# Shaping a nanobody interface against a DUF4136 domain-containing protein

The starting design was a 114-residue nanobody (VHH) set against a largely helical surface of a DUF4136 domain-containing protein from Flavobacteriales. None of these binders was made or assayed, and every structure and binding effect is a prediction.

Target sequence: MKAVHLIFISFLTLTACYQSKIDKYNSIIDRVTRVEINFKNTGKKIELDKNQVEIFKDILKRNIEPEIQRKFIADIQIDLYANENRIGFLTVTDKVTNPFVNFDSDDLNFGFQMTYEIGQYLNEKE

Starting nanobody: QVQLVETGGGLVQPGGSLRLSCTASGFTVSRYLMTWYRQAPGKQRELVAVIFAEDGSTNYTDSVRGRFTISRDNTKNMVYLQMNSLKPEDTAVYYCNVWVKDSWGQGTQVTVSS

In silico complex, binder last:
């Protein structure tokens, strides 16, 4: 009985920690006002316009399932700004069967599988 | 060649309804994030509604939430904007757009006036 009770309590705390991570990520994304994308293989750089930023923020918050970051050489870097201050960035590998994204900020770091709209946008713009 | 044609605009009294249609050619609408924008005279174009490609979920700007509905018909390659409880401030030219391709039609005029 004690072991089952401890496993249940551990599951509840992990679920709360997971949701807290998503909430913190969403609050960071909500502060973004500028987005710059660097396609490292070609050197192409794009700054999103205002309307693009609003939709891109919605895309970044959709269907994100946090997992442990992966080590890779980034093909794409996406810098996220609140006005002139970079408040986070994404690094992307798309040379693999299942493209992956690492998110990094001062307070929060995790990885996630590339979602459909992120992949479609990056592919169209590259 | 990507083409978007908006139809269904017109003059309507406050409280009325209109359904806008966007006919798309040169691409499959279900594979792309589709949007409606509007532009009132002297104002910048603003986002109204979005429908996401992967799961068909939707989002709206606050001023239209609960009154407007974006939808798509994948068999006809069309996107719709159902507009209910129309207000004078909804008066604008409405455009559909394929977000990633930055492709626009000529728009359709909606005028809400008593």

Residues are numbered sequentially along each chain, not by an antibody scheme. In the starting model, the nanobody's L33, L47 and W99 gathered around a hydrophobic patch that included target I55 and I59. CDR2 lay against target D58, R62, Y116 and E117, CDR1 reached target Q120, and CDR3 extended to target Y121, E124 and K125.

Each variant carried one change to the nanobody and was compared with the parent sequence, the best design up to that point.

## 1. V100F

V100, in CDR3, rested against target Y121 and E124, and its backbone hydrogen-bonded to target K125. With phenylalanine in its place, the modelled interface deteriorated sharply. The variant could not be placed on the target with confidence, so its contacts are unknown. The ring may have been too large for the space that valine occupied.

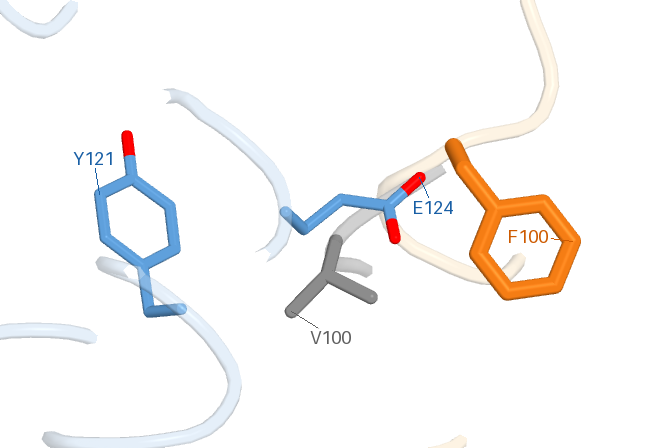
V100F laid onto the parent's pose near target Y121 and E124, with the old side chain in gray, the new one in orange and target residues in blue. These views use one predicted model apiece and draw its polar contacts as dashes; some don't hold up in repeat predictions, and the text doesn't count them.

## 2. N59E

N59, in CDR2, formed a hydrogen bond with target D58. Changing it to glutamate left the modelled interface about as good as before, and the parent was kept. The glutamate found no lasting partner, while the nanobody's D102 came near the like-charged target D49. The original hydrogen bond apparently contributed little.

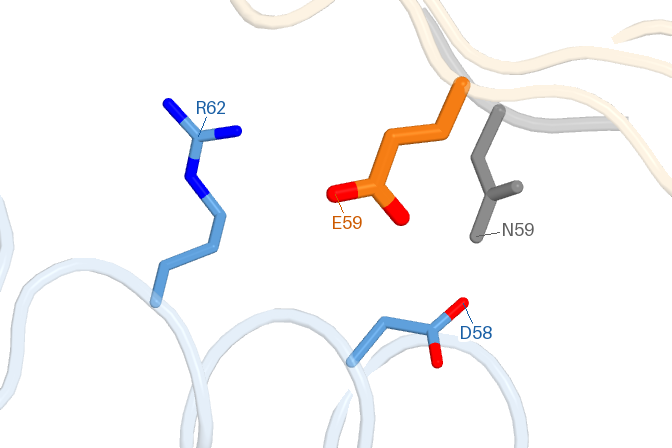
N59E with target D58 and R62.

## 3. W99F

The CDR3 residue W99 lay among target Q52, I55, F56, I59 and Y121. When it became phenylalanine, the modelled interface improved, and W99F entered the parent sequence. The smaller ring no longer reached target F56 but kept the other contacts. It probably fitted this mostly hydrophobic site more comfortably than tryptophan's double ring, even though it touched less.

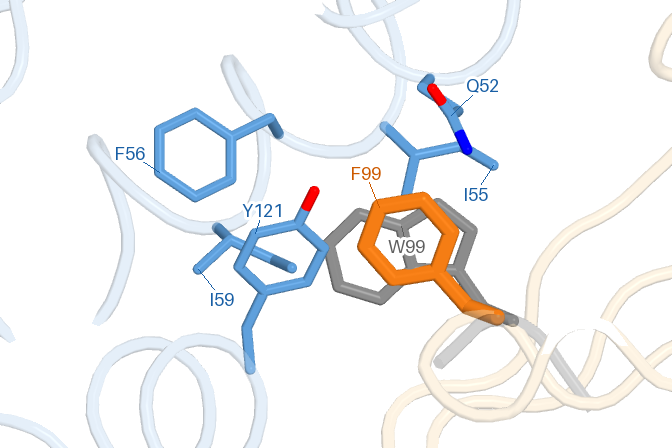
W99F among target Q52, I55, F56, I59 and Y121.

## 4. Y32A

Y32, in CDR1, leaned on target Q120. Cutting it back to alanine made the modelled interface deteriorate severely, and no reliable binding pose emerged. That is a large effect for a residue with so modest a contact, which suggests that the tyrosine may also have supported the shape of the binding loops.

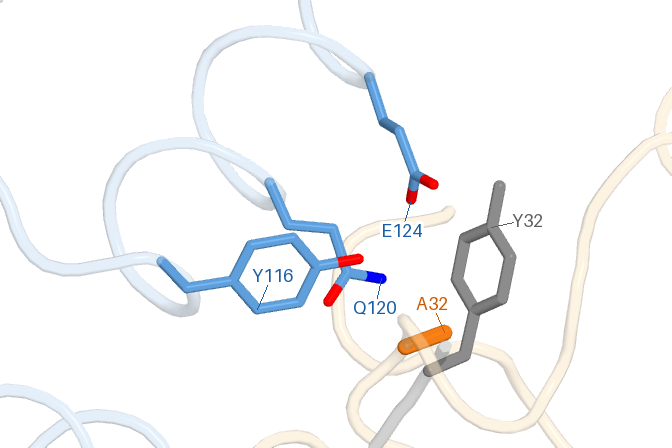
Y32A near target Y116, Q120 and E124.

## 5. Y32I

The same tyrosine, still against target Q120 in the parent, was next changed to isoleucine. The modelled interface deteriorated greatly here too, with the nanobody's position left uncertain. Since a sizeable hydrophobic side chain did not substitute, the position seems to need something particular to tyrosine, perhaps its flat ring, its reach or its hydroxyl.

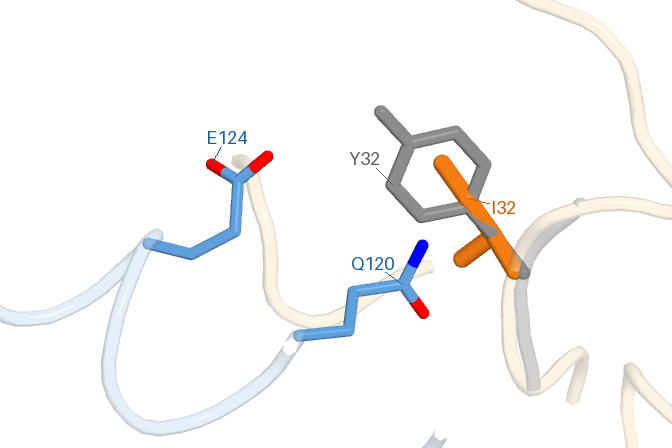
Y32I laid onto the parent's pose near target Q120 and E124.

## 6. F52R

In the current parent, F52 of CDR2 lay against target D58 and R62. With arginine there, the modelled interface deteriorated. The new side chain formed a salt bridge with target D58, but it also pressed against the positively charged target R62. The nanobody's E54 lost its hydrogen bonds to target N63 and E117, although it also escaped the nearby negative charge of the latter. Repulsion from R62 and the loss of the ring plausibly outweighed the salt bridge.

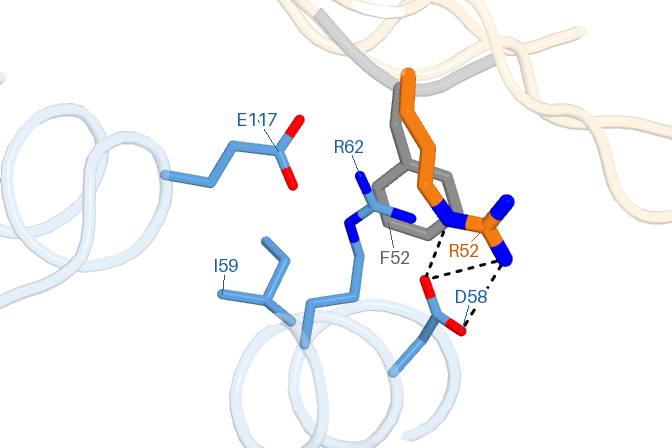
F52R with target D58, I59, R62 and E117.

## 7. V50F

V50, at the start of CDR2, only grazed target I55. Phenylalanine at this position improved the modelled interface, so V50F joined W99F in the parent sequence. The ring packed against target I55 and D58, probably filling space that valine had left open.

Neighbouring contacts shifted as well. The nanobody's L47 gained packing and a backbone hydrogen bond with target N51, and its F52 reached target I59. Its A53 and E54 gave up backbone hydrogen bonds to target E117, and E54 lost its bond to target N63. Closer packing around the target's isoleucines appears to have been worth more than those bonds.

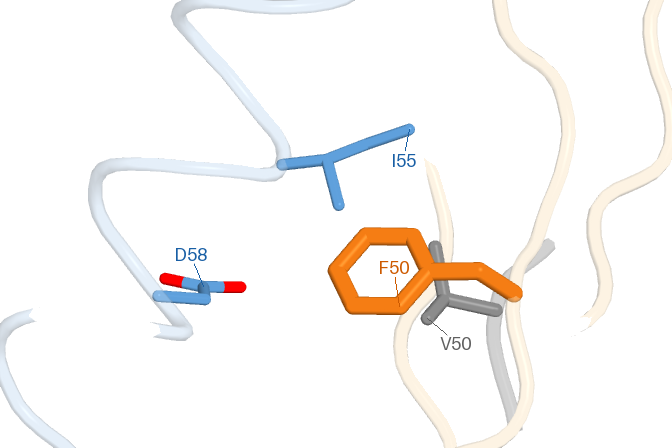
V50F with target I55 and D58.

## 8. F50K

The new F50, lying against target I55 and D58, was changed to lysine. The modelled interface deteriorated, and phenylalanine stayed. Lysine made a salt bridge with target D58 but let go of I55, and the contacts that the nanobody's L47 and F52 had just gained disappeared. Its Y37 and F99 picked up target I55 and F56, respectively. As at position 52, pairing a charge with D58 seemed a poor exchange for aromatic packing.

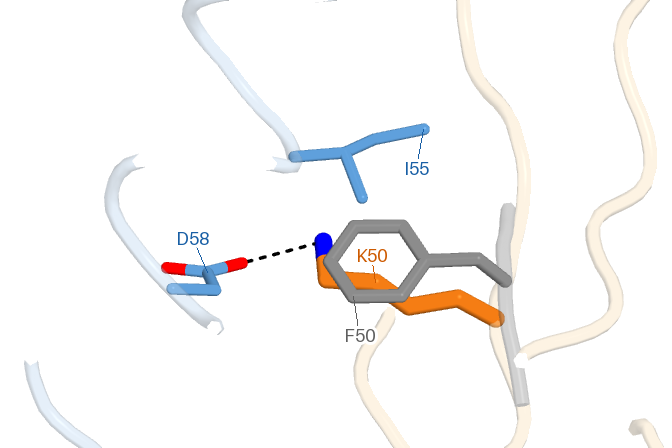
F50K with target I55 and D58.

## 9. V100F

V100F was now applied to the parent carrying V50F and W99F, in which the valine touched target Q120, Y121 and E124 and bonded through its backbone to K125. The result was a large deterioration of the modelled interface.

This time the contacts could be read. Phenylalanine kept all but target Q120, and the neighbouring K101 of the nanobody lost its salt bridge with target E124. Gains elsewhere, including contacts from the nanobody's L33 and A53 to target E117, did not compensate. The bulky ring may have nudged CDR3 out of its preferred position.

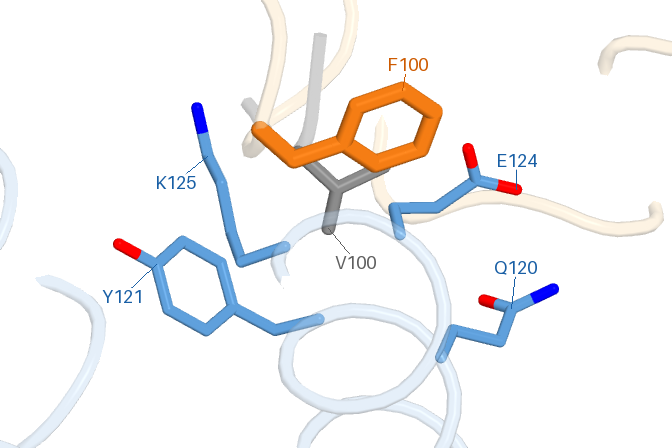
V100F with target Q120, Y121, E124 and K125.

## 10. F52Y

F52, by now in contact with target D58, I59, R62 and E117, was changed to tyrosine. The modelled interface was essentially unchanged in quality, and the parent remained. Tyrosine added hydrogen bonds to target D58 and to the backbone of D58 and I59, while the nanobody's L47 lost its packing against target N51. New hydrogen bonds often bring little net gain because they replace bonds to water. The ring common to both residues probably mattered more.

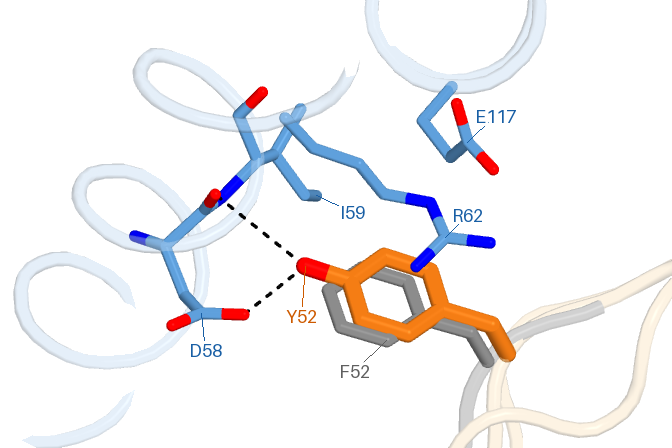
F52Y with target D58, I59, R62 and E117.

## 11. F99L

F99 sat among target Q52, I55, I59 and Y121. On changing it to leucine, the modelled interface deteriorated steeply. Leucine held none of those contacts and lay against target E124 instead. Hydrophobicity alone was evidently insufficient, and a broad aromatic face may be what seats this residue in the patch.

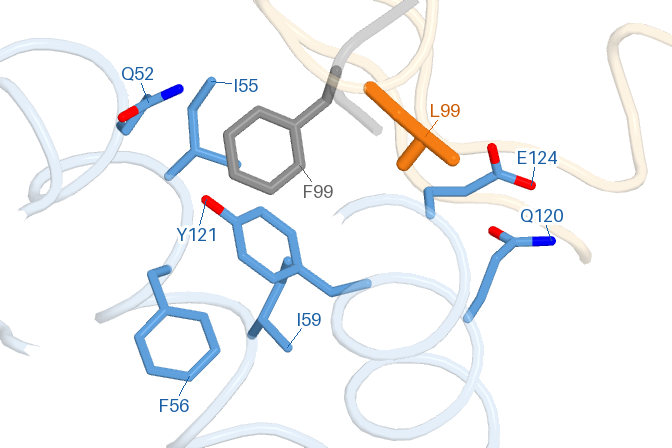
F99L with target Q52, I55, F56, I59, Q120, Y121 and E124.

## 12. V100H

Histidine was the next replacement for V100, which touched target Q120, Y121, E124 and K125. The modelled interface deteriorated by a wide margin. Like phenylalanine, histidine lost target Q120 and kept the rest. The nanobody's R31 lost its backbone hydrogen bond to target Y116, while its D102 gained a salt bridge with target K125 and its L33 and A53 engaged target E117. With both a polar and a nonpolar ring faring poorly, size or shape is the likelier constraint.

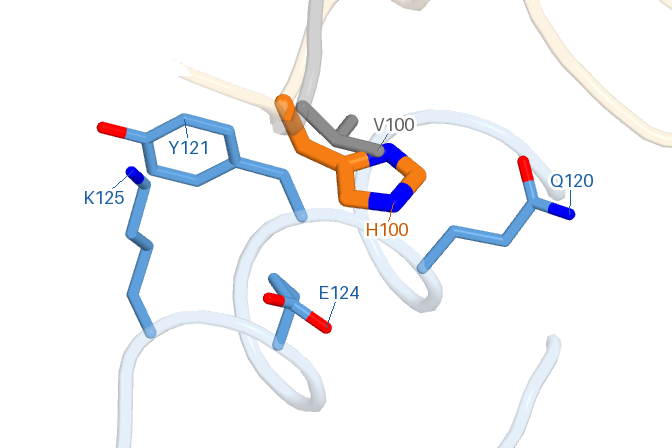
V100H with target Q120, Y121, E124 and K125.

## 13. L33I

L33, in CDR1, nestled against target I55 and I59. Its isomer isoleucine caused the modelled interface to deteriorate. Both contacts survived and one with target E117 was added, so the contacts do not explain the result. Isoleucine branches closer to the backbone, which may have made for a less comfortable fit.

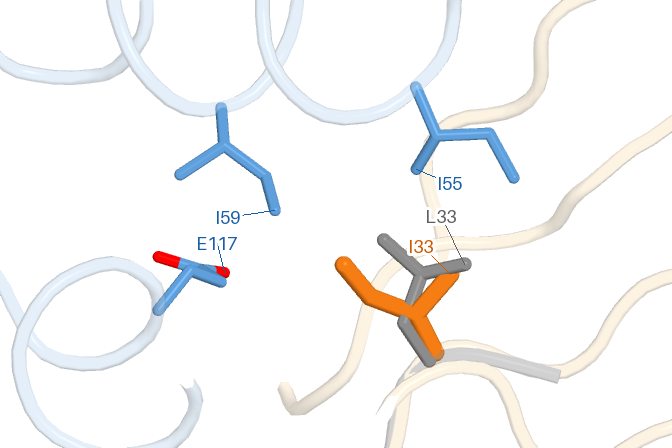
L33I with target I55, I59 and E117.

## 14. A53L

The small CDR2 residue A53 touched target Y116. Enlarging it to leucine produced a severe deterioration in the modelled interface. Leucine contacted both Y116 and E117 on the target, and the nanobody's L33 also reached E117, but its R31 lost the backbone hydrogen bond to Y116. The extra bulk may have wedged the neighbouring CDR1 away from that helix.

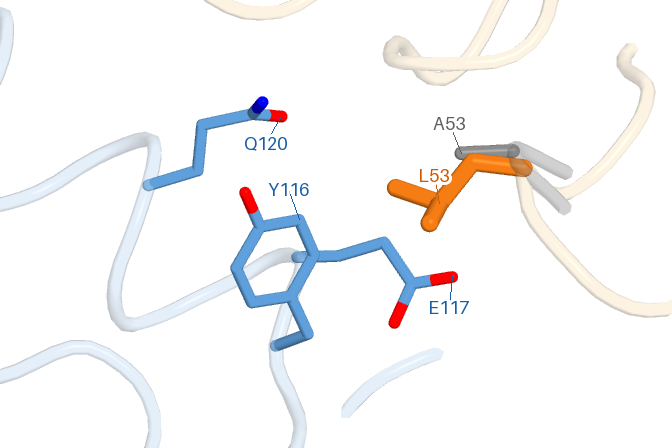
A53L with target Y116, E117 and Q120.

## 15. S57G

S57, in CDR2, had hydrogen-bonded to target R62 in the starting design but merely brushed it in the current parent. With glycine, the modelled interface held roughly level, and the change was not carried forward. Contact with R62 stayed marginal, and the nanobody's A53 regained its backbone hydrogen bond to target E117. The serine side chain seemed dispensable by this stage.

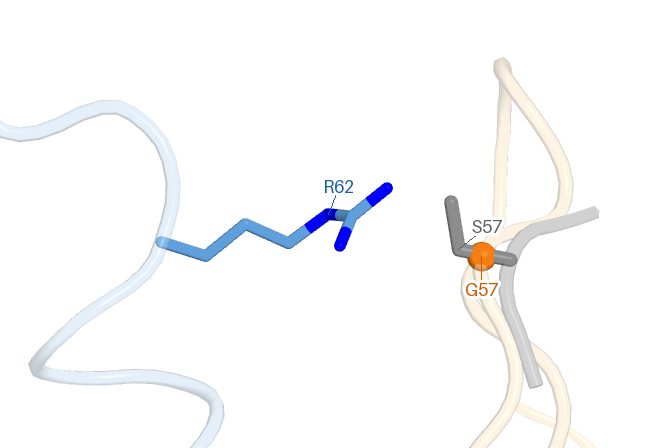
S57G beside target R62.

## 16. F99T

Threonine was tried in place of F99, the ring lying among target Q52, I55, I59 and Y121. The modelled interface deteriorated drastically, and the model did not settle on a trustworthy pose. A short, polar side chain would leave much of this patch uncovered. Together with the leucine variant, this points to an aromatic anchor at position 99.

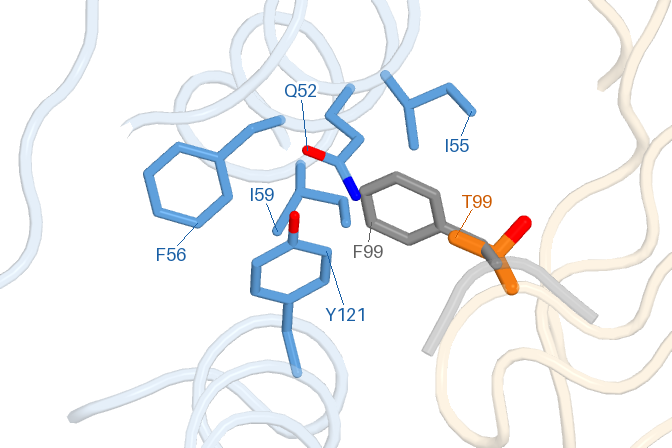
F99T with target Q52, I55, F56, I59 and Y121.

## 17. E54I

The nanobody's E54, in CDR2, rested on target Y116. After a change to isoleucine, the modelled interface neither improved nor deteriorated appreciably, so glutamate was retained. Isoleucine made the same contact. That an acidic and a hydrophobic residue served about equally suggests that little depended on the charge here.

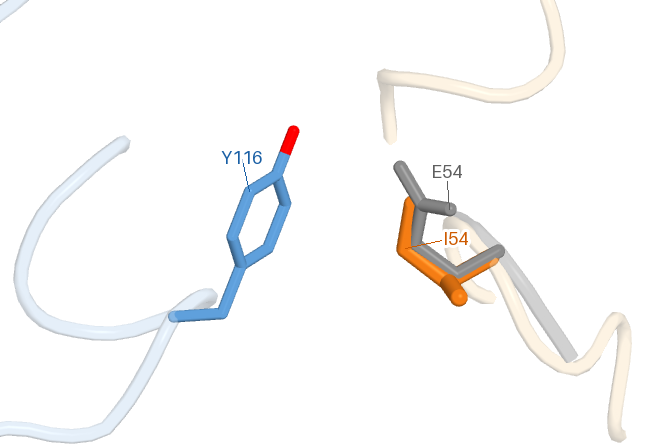
E54I beside target Y116.

## 18. R31K

R31, in CDR1, hydrogen-bonded to target Y116 and Q120 through backbone contacts. Lysine left the modelled interface much as it was, and the parent stood. The same bonds persisted, as would be expected if they did not rely on the tip of the side chain. Both residues are long and positive, so the variant says little about other chemistries.

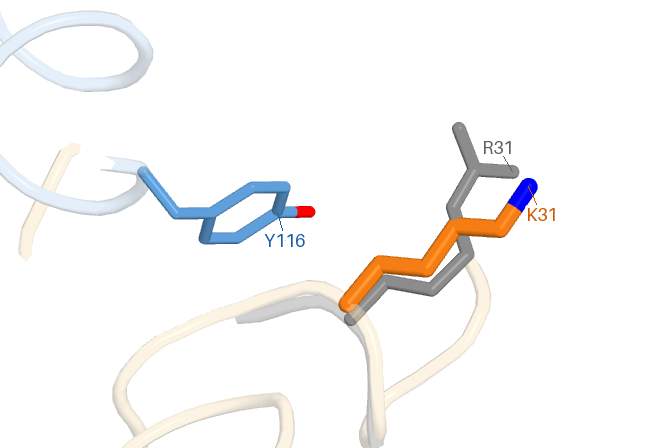
R31K beside target Y116.

## The resulting design

The best design combined V50F and W99F. Its interface was predicted with confidence and was greatly improved over that of the starting model.

Final nanobody: QVQLVETGGGLVQPGGSLRLSCTASGFTVSRYLMTWYRQAPGKQRELVAFIFAEDGSTNYTDSVRGRFTISRDNTKNMVYLQMNSLKPEDTAVYYCNVFVKDSWGQGTQVTVSS

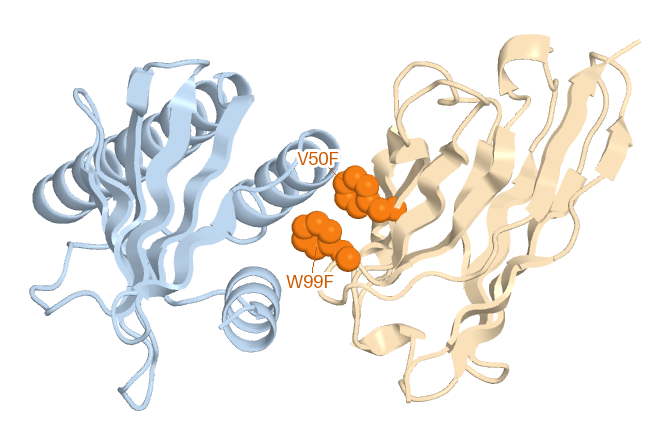
The whole final complex, with the target in pale blue, the nanobody in pale orange and the side chains changed by V50F and W99F as orange spheres.

## What the predictions favor for this target

The predictions favor a nonpolar, largely aromatic cluster over target I55 and I59. Nanobody position 99 did best with phenylalanine; tryptophan was workable, whereas leucine and threonine were very costly. Position 50 preferred phenylalanine to valine or lysine, position 52 accepted phenylalanine or tyrosine, and position 33 preferred leucine to isoleucine. Positive charges at 50 or 52 are best avoided, since both weakened the modelled interface despite forming salt bridges with target D58.

Along the target surface from Y116 to K125, the models favor keeping the nanobody's tyrosine at 32, alanine at 53 and compact valine at 100. Aliphatic replacements at 32, leucine at 53 and rings at 100 all brought large predicted losses. The final model also held salt bridges from nanobody D55 to target R62 and from nanobody K101 to target E124, though neither nanobody residue was varied.

Nanobody positions 31, 54, 57 and 59 each tolerated the one change tried, without clear gain. For this target, the predictions favor well-fitted aromatic packing at the centre over extra polar contacts, with no added bulk at positions 53 and 100.